# Mutating a nanobody against glycine cleavage system H protein

The target is glycine cleavage system H protein: MKVPADLKYSKEHEWVKVDGNRAIVGITDFAQESLGDIVFVELPSVGDTVEVDDTFGVVESVKTASDLYVPVSGEVVEVNNEVIDSPELVNQDPYGKGWMMVVEMSDPSQLDNLMSAEEYKAMVEEGN

The starting nanobody, numbered sequentially along its chain, is: QVQLQESGGGLVQAGGSLRLSCAASGQTSNIYAMGWFRQAPGKEREFVALINVKSGITYYADSVQGRFTISRDNAETTVYLQMNSLKPEDTAVYYCAALARRPRPGERPLRYWGQGTQVTVSS

Predicted structure:
């Protein structure tokens, strides 16, 4: 199970990479493995406003569908159309080509509510 | 809004082959994947095979990997399941499925189902 040290993590298995006032968002290696083969991804539109604890999209695997939860509030400034066209990228490269959206953060202090890699790893390992 | 029509089921001896077909009609433009699920008596419906209509990537349950092949025609309206080396445990009703986006953002996709075709594998 990969948990990159330089990212922040939500309880809903989203990762966040901070780049200035922007947050890059995707799902973790644990999440994609738990879902199985992903066949569908729906993401917001550029210009949408997203709020913490709301959903921003959907992934569906051969087994089930799962909601994607907003880890930080802000305006969506990029979405990964490559993942929409090729959902298997989320399985293959969850922290790289499997990224989903970029949010221009409206309240960067919300990052303090996210877990470090060590906290996230502990949470996942205890639940297993 | 999407209708699915299966054909090709029947009775076959173990080790034999069958080819299932599923034709999709109606509002097919939102379909992003098509495939097959099956349900044996007293069991839950289980995944068999799926093809992504844009990328062409195929997915198989472990129990059928190497024996079954999913494909689609050039017009992208019909999918096929070639079933080889059939076993008695493959006996089930086989359902064609189509997975389609909803028009509202953030909604879970729709799964359309055919009426099913019986496959019976005798030993």
């Amino acid at each position: 199970m990969k948990v990159p040290a330089d990212l922040k993590y939500s309880k809903e298995h989203e990762w966040v990479k901070v780049d200035g006032n922007r947050a890059i968002v995707g799902i973790t290696d644990f999440a994609q493995e738990s879902l199985g083969d992903i066949v569908f991804v729906e993401l917001p539109s550029v210009g949408d406003t997203v709020e913490v604890d709301d959903t921003f999209g959907v992934v569906e695997s051969v087994k089930t569908a799962s909601d994607l939860y907003v880890p930080v509030s802000g305006e969506v400034v990029e979405v990964n159309n490559e993942v929409i066209d090729s959902p298997e990228l989320v399985n293959q490269d969850p922290y790289g080509k499997g990224w989903m959206m970029v949010v221009e953060m409206s309240d960067p202090s919300q990052l303090d509510n996210l877990m470090s890699a060590e906290e996230y790893k502990a949470m996942v390992e205890e639940g297993n | 809004q999407v209708q699915l029509q299966e054909s090709g089921g029947g009775l076959v001896q173990a080790g034999g082959s069958l080819r299932l077909s599923c034709a999709a009609s109606g509002q097919t433009s939102n379909i992003y994947a098509m495939g097959w699920f099956r349900q044996a008596p007293g069991k839950e419906r289980e995944f068999v095979a799926l093809i992504n209509v844009k990328s062409g990537i195929t997915y198989y349950a472990d129990s059928v990997q190497g024996r079954f092949t999913i494909s689609r025609d050039n017009a992208e309206t019909t999918v096929y399941l070639q079933m080889n080396s059939l076993k008695p445990e493959d006996t089930a009703v086989y359902y064609c499925a189509a997975l389609a986006r909803r028009p509202r953002p953030g909604e879970r996709p729709l799964r359309y189902w055919g009426q099913g075709t019986q496959v019976t594998v005798s030993s």

All structures and effects on binding are a prediction model's estimates, not measurements.

## Variant 1: Y59->K

The starting nanobody is the first template, the best design so far. It has no reliable placement on the target, so Y59 in its CDR2 has no assignable contacts. In a word, the prediction for Y59->K is worse. The variant is also unplaced, leaving the cause unknown.

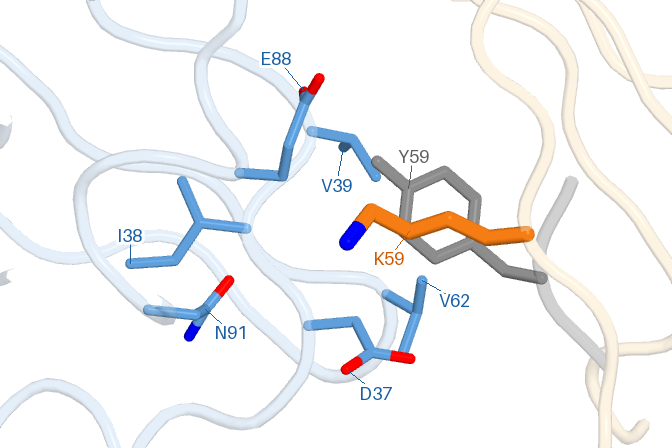
Y59->K, with the old side chain gray, the new one orange, and target residues including D37, I38 and V39 blue. The close-ups each come from a single predicted structure, whose polar contacts are dashed; some don't hold up in repeat predictions, and the text doesn't count them.

## Variant 2: S55->T and R108->A

Neither S55 in CDR2 nor R108 in CDR3 has a known partner. For this variant, predicted affinity falls relative to the template. No trustworthy pose emerges, and the added methyl group cannot be judged apart from the lost charge.

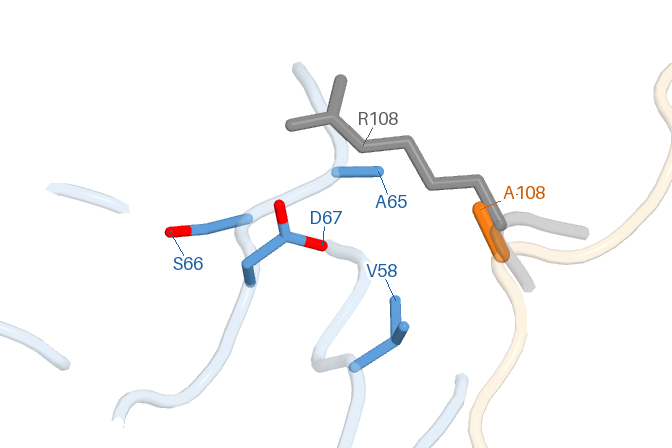
R108->A, with target V58, A65, S66 and D67.

## Variant 3: P105->G and R108->D

P105 and R108 lie in CDR3, without defined contacts. Once they become glycine and aspartate, the binder is expected to grip more loosely than the template. The pair adds flexibility and reverses a charge, but the uncertain pose implicates neither in particular.

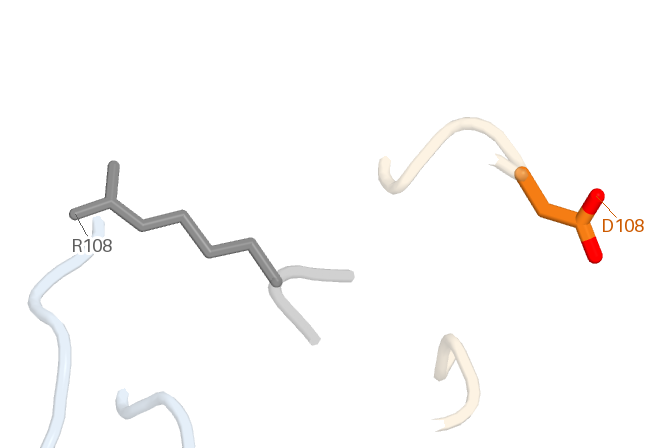
R108->D, with the old binder laid onto the new pose.

## Variant 4: G106->H and P109->Y

These mutations put aromatic rings at two CDR3 positions with no established partners. The computed verdict is worse. The binder still does not settle on a site, so contacts offer no explanation.

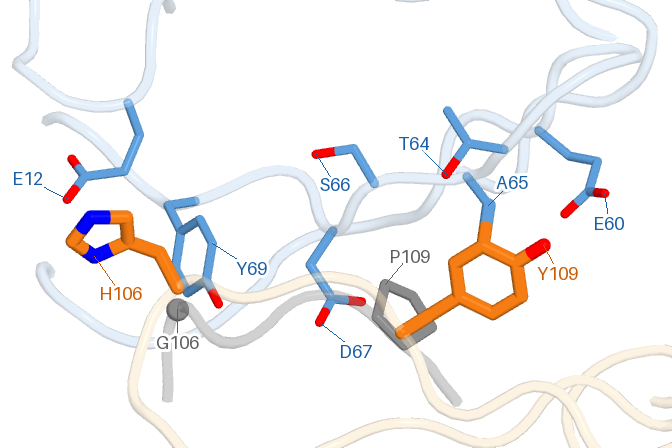
G106->H and P109->Y, with the old binder laid onto the new pose and target residues including E60, A65 and D67.

## Variant 5: N52->D and R108->F

N52 in CDR2 and R108 in CDR3 likewise lack assignable contacts. With aspartate and phenylalanine in their places, predicted affinity drops. Placement remains too uncertain to say why, and the starting sequence stays the template.

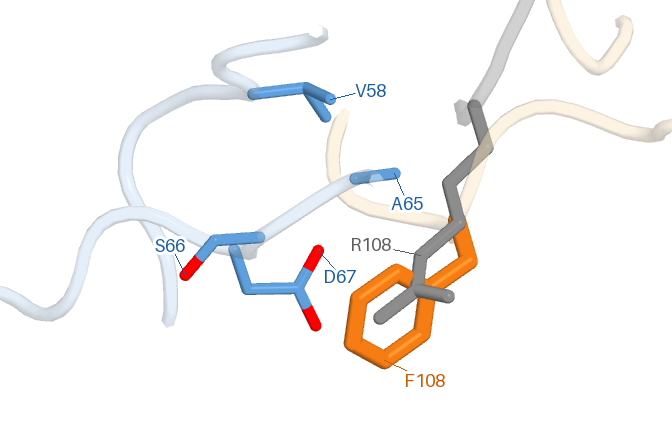
R108->F, with target V58, A65, S66 and D67.

## Variant 6: I57->Y

I57 is a branched, nonpolar CDR2 residue with no defined partner. Once I57->Y is made, the binder is predicted to grip far more tightly than the template.

A credible pose appears, with Y57 resting against target E88 and hydrogen bonding to target Q92. A broad ring with a polar tip probably suits this polar patch better than isoleucine does. This variant becomes the template.

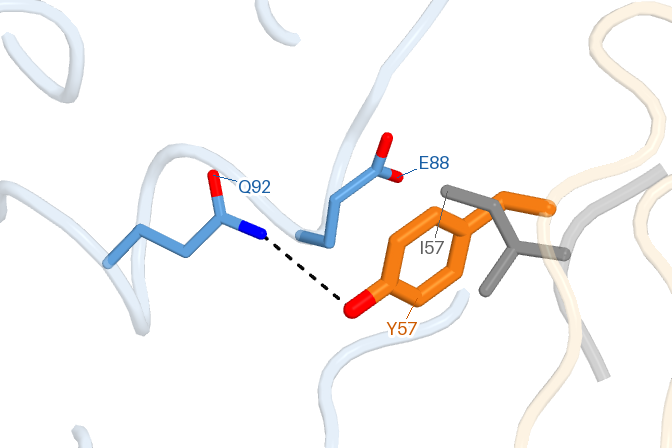
I57->Y, with target E88 and Q92.

## Variant 7: L99->V

L99 in CDR3 just grazes target V39. In short, the prediction for L99->V is far worse.

V99 makes no consistent contact. Binder Y32 loses its hydrogen bond to target E60, although binder N52 gains one to the backbone of target D85. Valine may be too short to reach, or its branching near the backbone may disturb the loop.

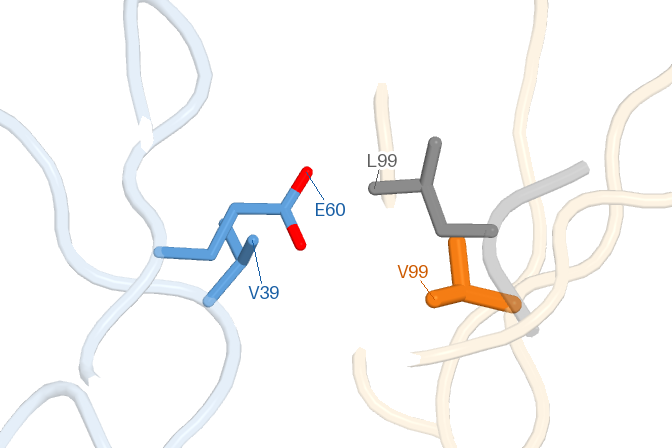
L99->V, with target V39 and E60.

## Variant 8: P109->A

P109 in CDR3 lies against target F40 and E60. For the P109->A variant, predicted affinity stays about level.

A109 retains the F40 contact and forms a backbone hydrogen bond to E60, plausibly through the NH that proline lacks. Binder N52 and R101 gain bonds to the target backbone at D85 and I84, while binder Y32 and R111 lose their hydrogen bond and salt bridge to E60. The changes seem to cancel, and the template stands.

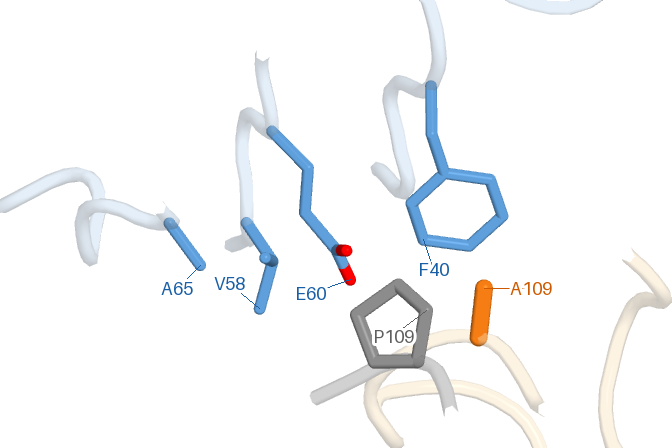
P109->A, with target F40, V58, E60 and A65.

## Variant 9: L99->H

Histidine now replaces the CDR3 leucine that brushes target V39. The binder is expected to hold about as tightly as the template.

H99 lightly touches target E60, and binder K54 loses its packing against target D85. Histidine and leucine both reach farther than valine, suggesting that length matters here. The template keeps L99.

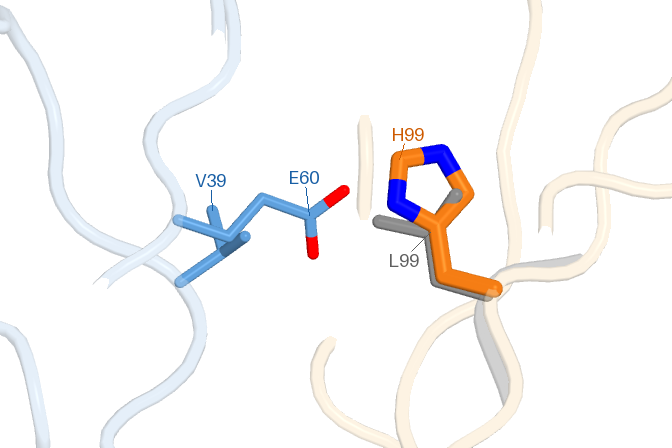
L99->H, with target V39 and E60.

## Variant 10: Y57->H

Binder Y57 packs against target E88 and hydrogen bonds to target Q92. In a word, Y57->H is modelled as worse. H57 keeps the packing but loses the bond, probably because it lacks tyrosine's reach.

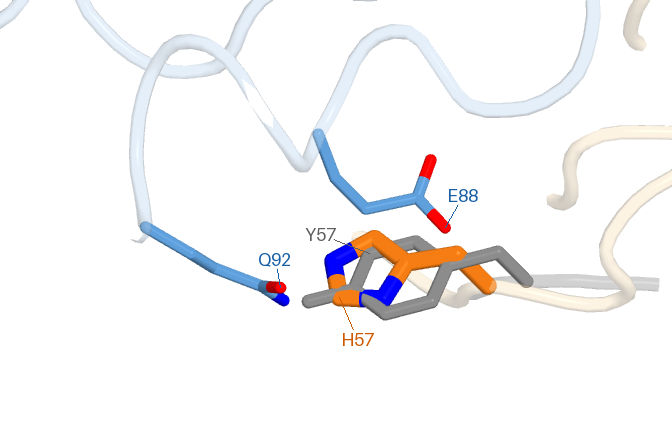
Y57->H, with target E88 and Q92.

## Variant 11: Y57->S

Serine replaces the same tyrosine, the partner of target E88 and Q92. Predicted affinity falls far below the template's. The binder no longer has a reliable pose, so a hydroxyl without the supporting ring appears insufficient.

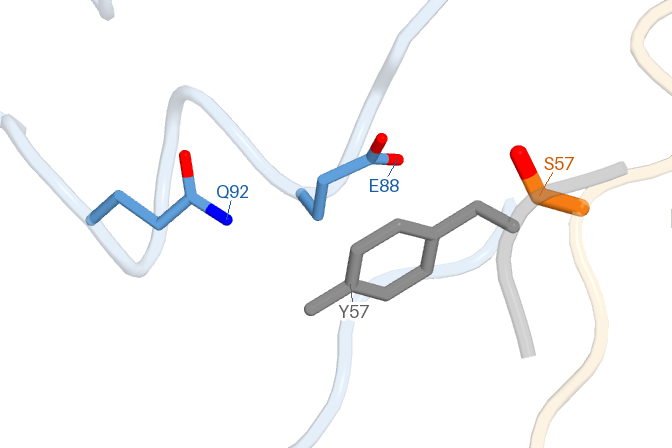
Y57->S, with target E88 and Q92.

## Variant 12: S55->G

S55 in CDR2 makes only glancing contact with target D85. Once S55->G is made, the modelled grip is looser than the template's. G55 touches D85 just as lightly, so contacts do not explain the loss. Glycine may make the loop too flexible.

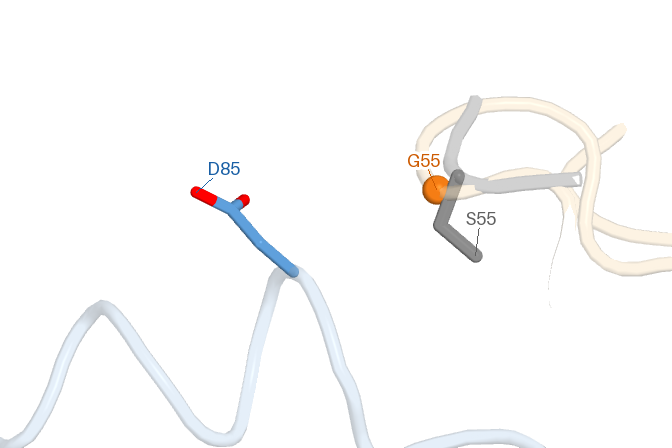
S55->G, with target D85.

## Variant 13: Y32->N

Y32 in CDR1 covers target V39 and F40 and hydrogen bonds to target E60. The computed verdict on Y32->N is better.

N32 still meets F40 and now bonds to the backbone of V39. Binder N52 and R101 gain hydrogen bonds to the target backbone at D85 and V41, and binder S55 gains one to target E88. The compact amide may let neighboring loops seat better against the target strand. N32 joins Y57 in the template.

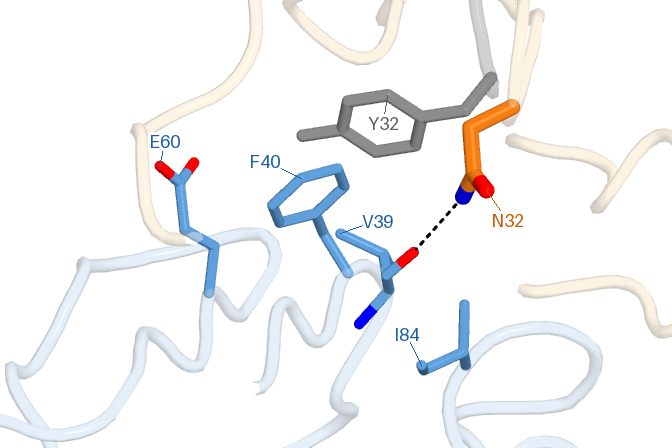
Y32->N, with target V39, F40, E60 and I84.

## Variant 14: Y59->F

Binder Y59 now lies across target D37, I38 and V39 and hydrogen bonds to the I38 backbone. For the Y59->F variant, predicted affinity falls steeply.

F59 keeps D37 and V39 but loses both interactions with I38, and binder N52 loses its bond to target D85. Since only the hydroxyl is removed, that group probably helps anchor CDR2.

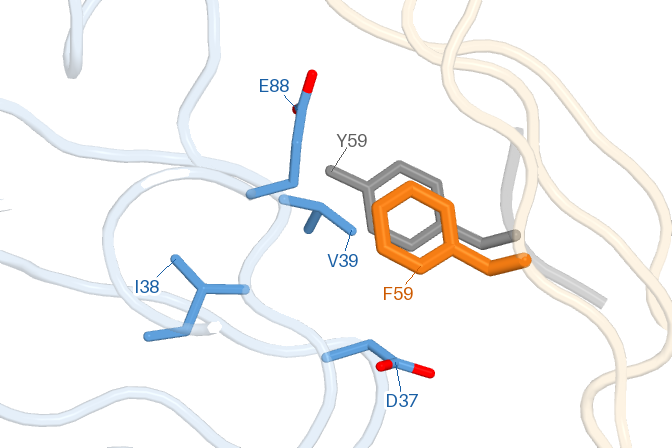
Y59->F, with target D37, I38, V39 and E88.

## Variant 15: P105->R and P109->A

In CDR3, P105 skims target E42, L43 and S45, while P109 rests on target F40 and E60. With both mutations, the binder is expected to grip more tightly than the template.

R105 forms a salt bridge with E42 and hydrogen bonds to the target backbone at L43 and P44. A109 keeps F40 and bonds through its backbone to E60, while binder S55 loses its bond to target E88. P109->A alone is neutral on an earlier template, which points toward arginine, but the two may cooperate. Both enter the template.

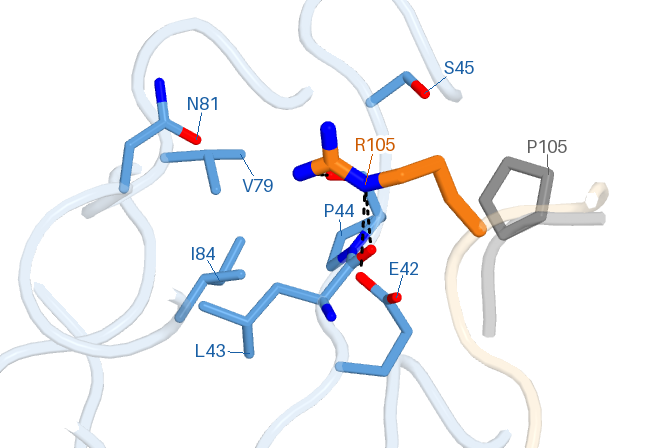
P105->R, with target residues including E42, L43, P44 and S45.

## Variant 16: R101->Y and R105->P

Both CDR3 arginines form salt bridges with target E42. R101 also packs against target F40 and bonds to the target backbone at V41 and I84, as R105 does at L43 and P44. In brief, the prediction for this pair is far worse.

Y101 contacts F40 and I84 and keeps the I84 bond, while P105 merely brushes E42. Both salt bridges disappear, as does binder N32's bond to target V39. New bonds from binder S55 to target E88 and binder G106 to E42 apparently cannot compensate. Lost charge pairing is a likely cause, though each mutation's share is unknown.

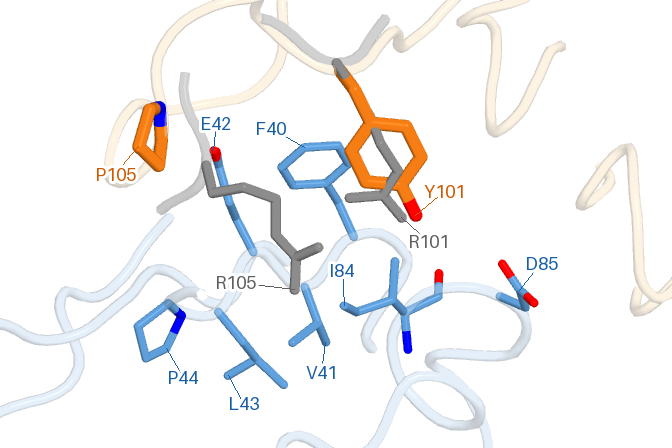
R101->Y and R105->P, with target residues including F40, E42 and I84.

## Variant 17: Y59->Q

Binder Y59 spans target D37, I38 and V39, bonding to the I38 backbone. With glutamine there, computed affinity declines.

Q59 touches only D37, and binder R105 loses its salt bridge to target E42. Binder S55 gains contacts with target S86 and E88, and binder G106 bonds to E42. Polarity alone seems unable to replace tyrosine, though the contacts do not settle why phenylalanine costs more on the earlier template.

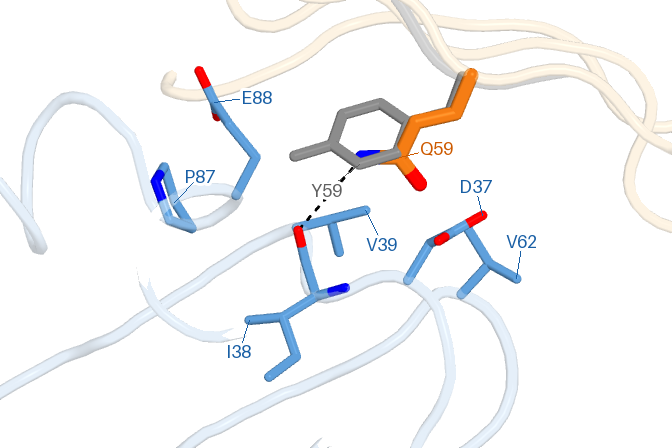
Y59->Q, with target residues including D37, I38 and V39.

## Variant 18: N52->D

N52 in CDR2 hydrogen bonds to the backbone of target D85. Once N52->D is made, the binder is predicted to grip far more loosely than the template.

No dependable pose remains. Aspartate lacks asparagine's hydrogen bond donor and brings negative charge near the acidic D85, and either could explain the loss.

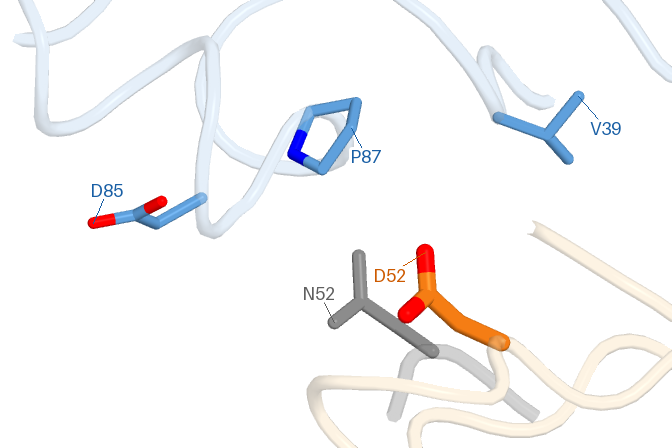
N52->D, with target V39, D85 and P87.

## What the predictions favor

The best design carries Y32->N, I57->Y, P105->R and P109->A. It has a confidently modelled interface and is predicted to bind far better than the start.

Its sequence is: QVQLQESGGGLVQAGGSLRLSCAASGQTSNINAMGWFRQAPGKEREFVALINVKSGYTYYADSVQGRFTISRDNAETTVYLQMNSLKPEDTAVYYCAALARRPRRGERALRYWGQGTQVTVSS

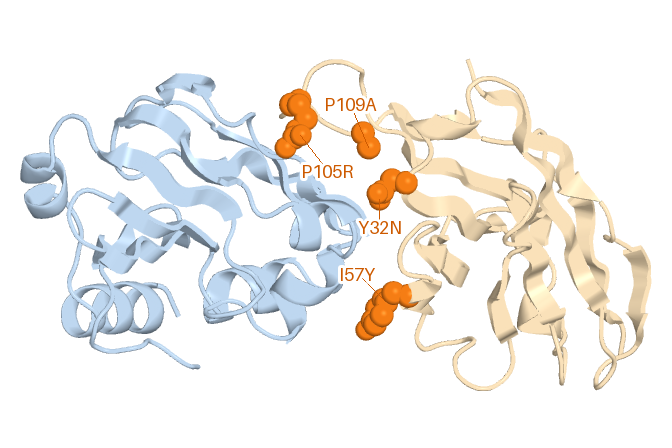
The final complex, with the target pale blue, the binder pale orange and the mutated side chains as orange spheres.

The predictions favor side chains that hydrogen bond to the target's exposed backbone: binder N32 to V39, N52 to D85 and Y59 to I38. They also favor tyrosine at binder position 57, lying against target E88, although its bond to target Q92 is absent from the final model. Nonpolar packing comes from binder L50 and L99 on target V39, and framework F47 on target V62. Binder position 109 accepts alanine or proline against target F40.

The target's acidic surface appears to suit positive partners. Binder R101 and R105 pair with target E42, while binder K54, R108 and R111 pair with target D85, D67 and E60, respectively.

On the binder, the predictions argue against aspartate at 52, glycine at 55, valine at 99, replacing tyrosine at 57 or 59, and removing R101 and R105 together.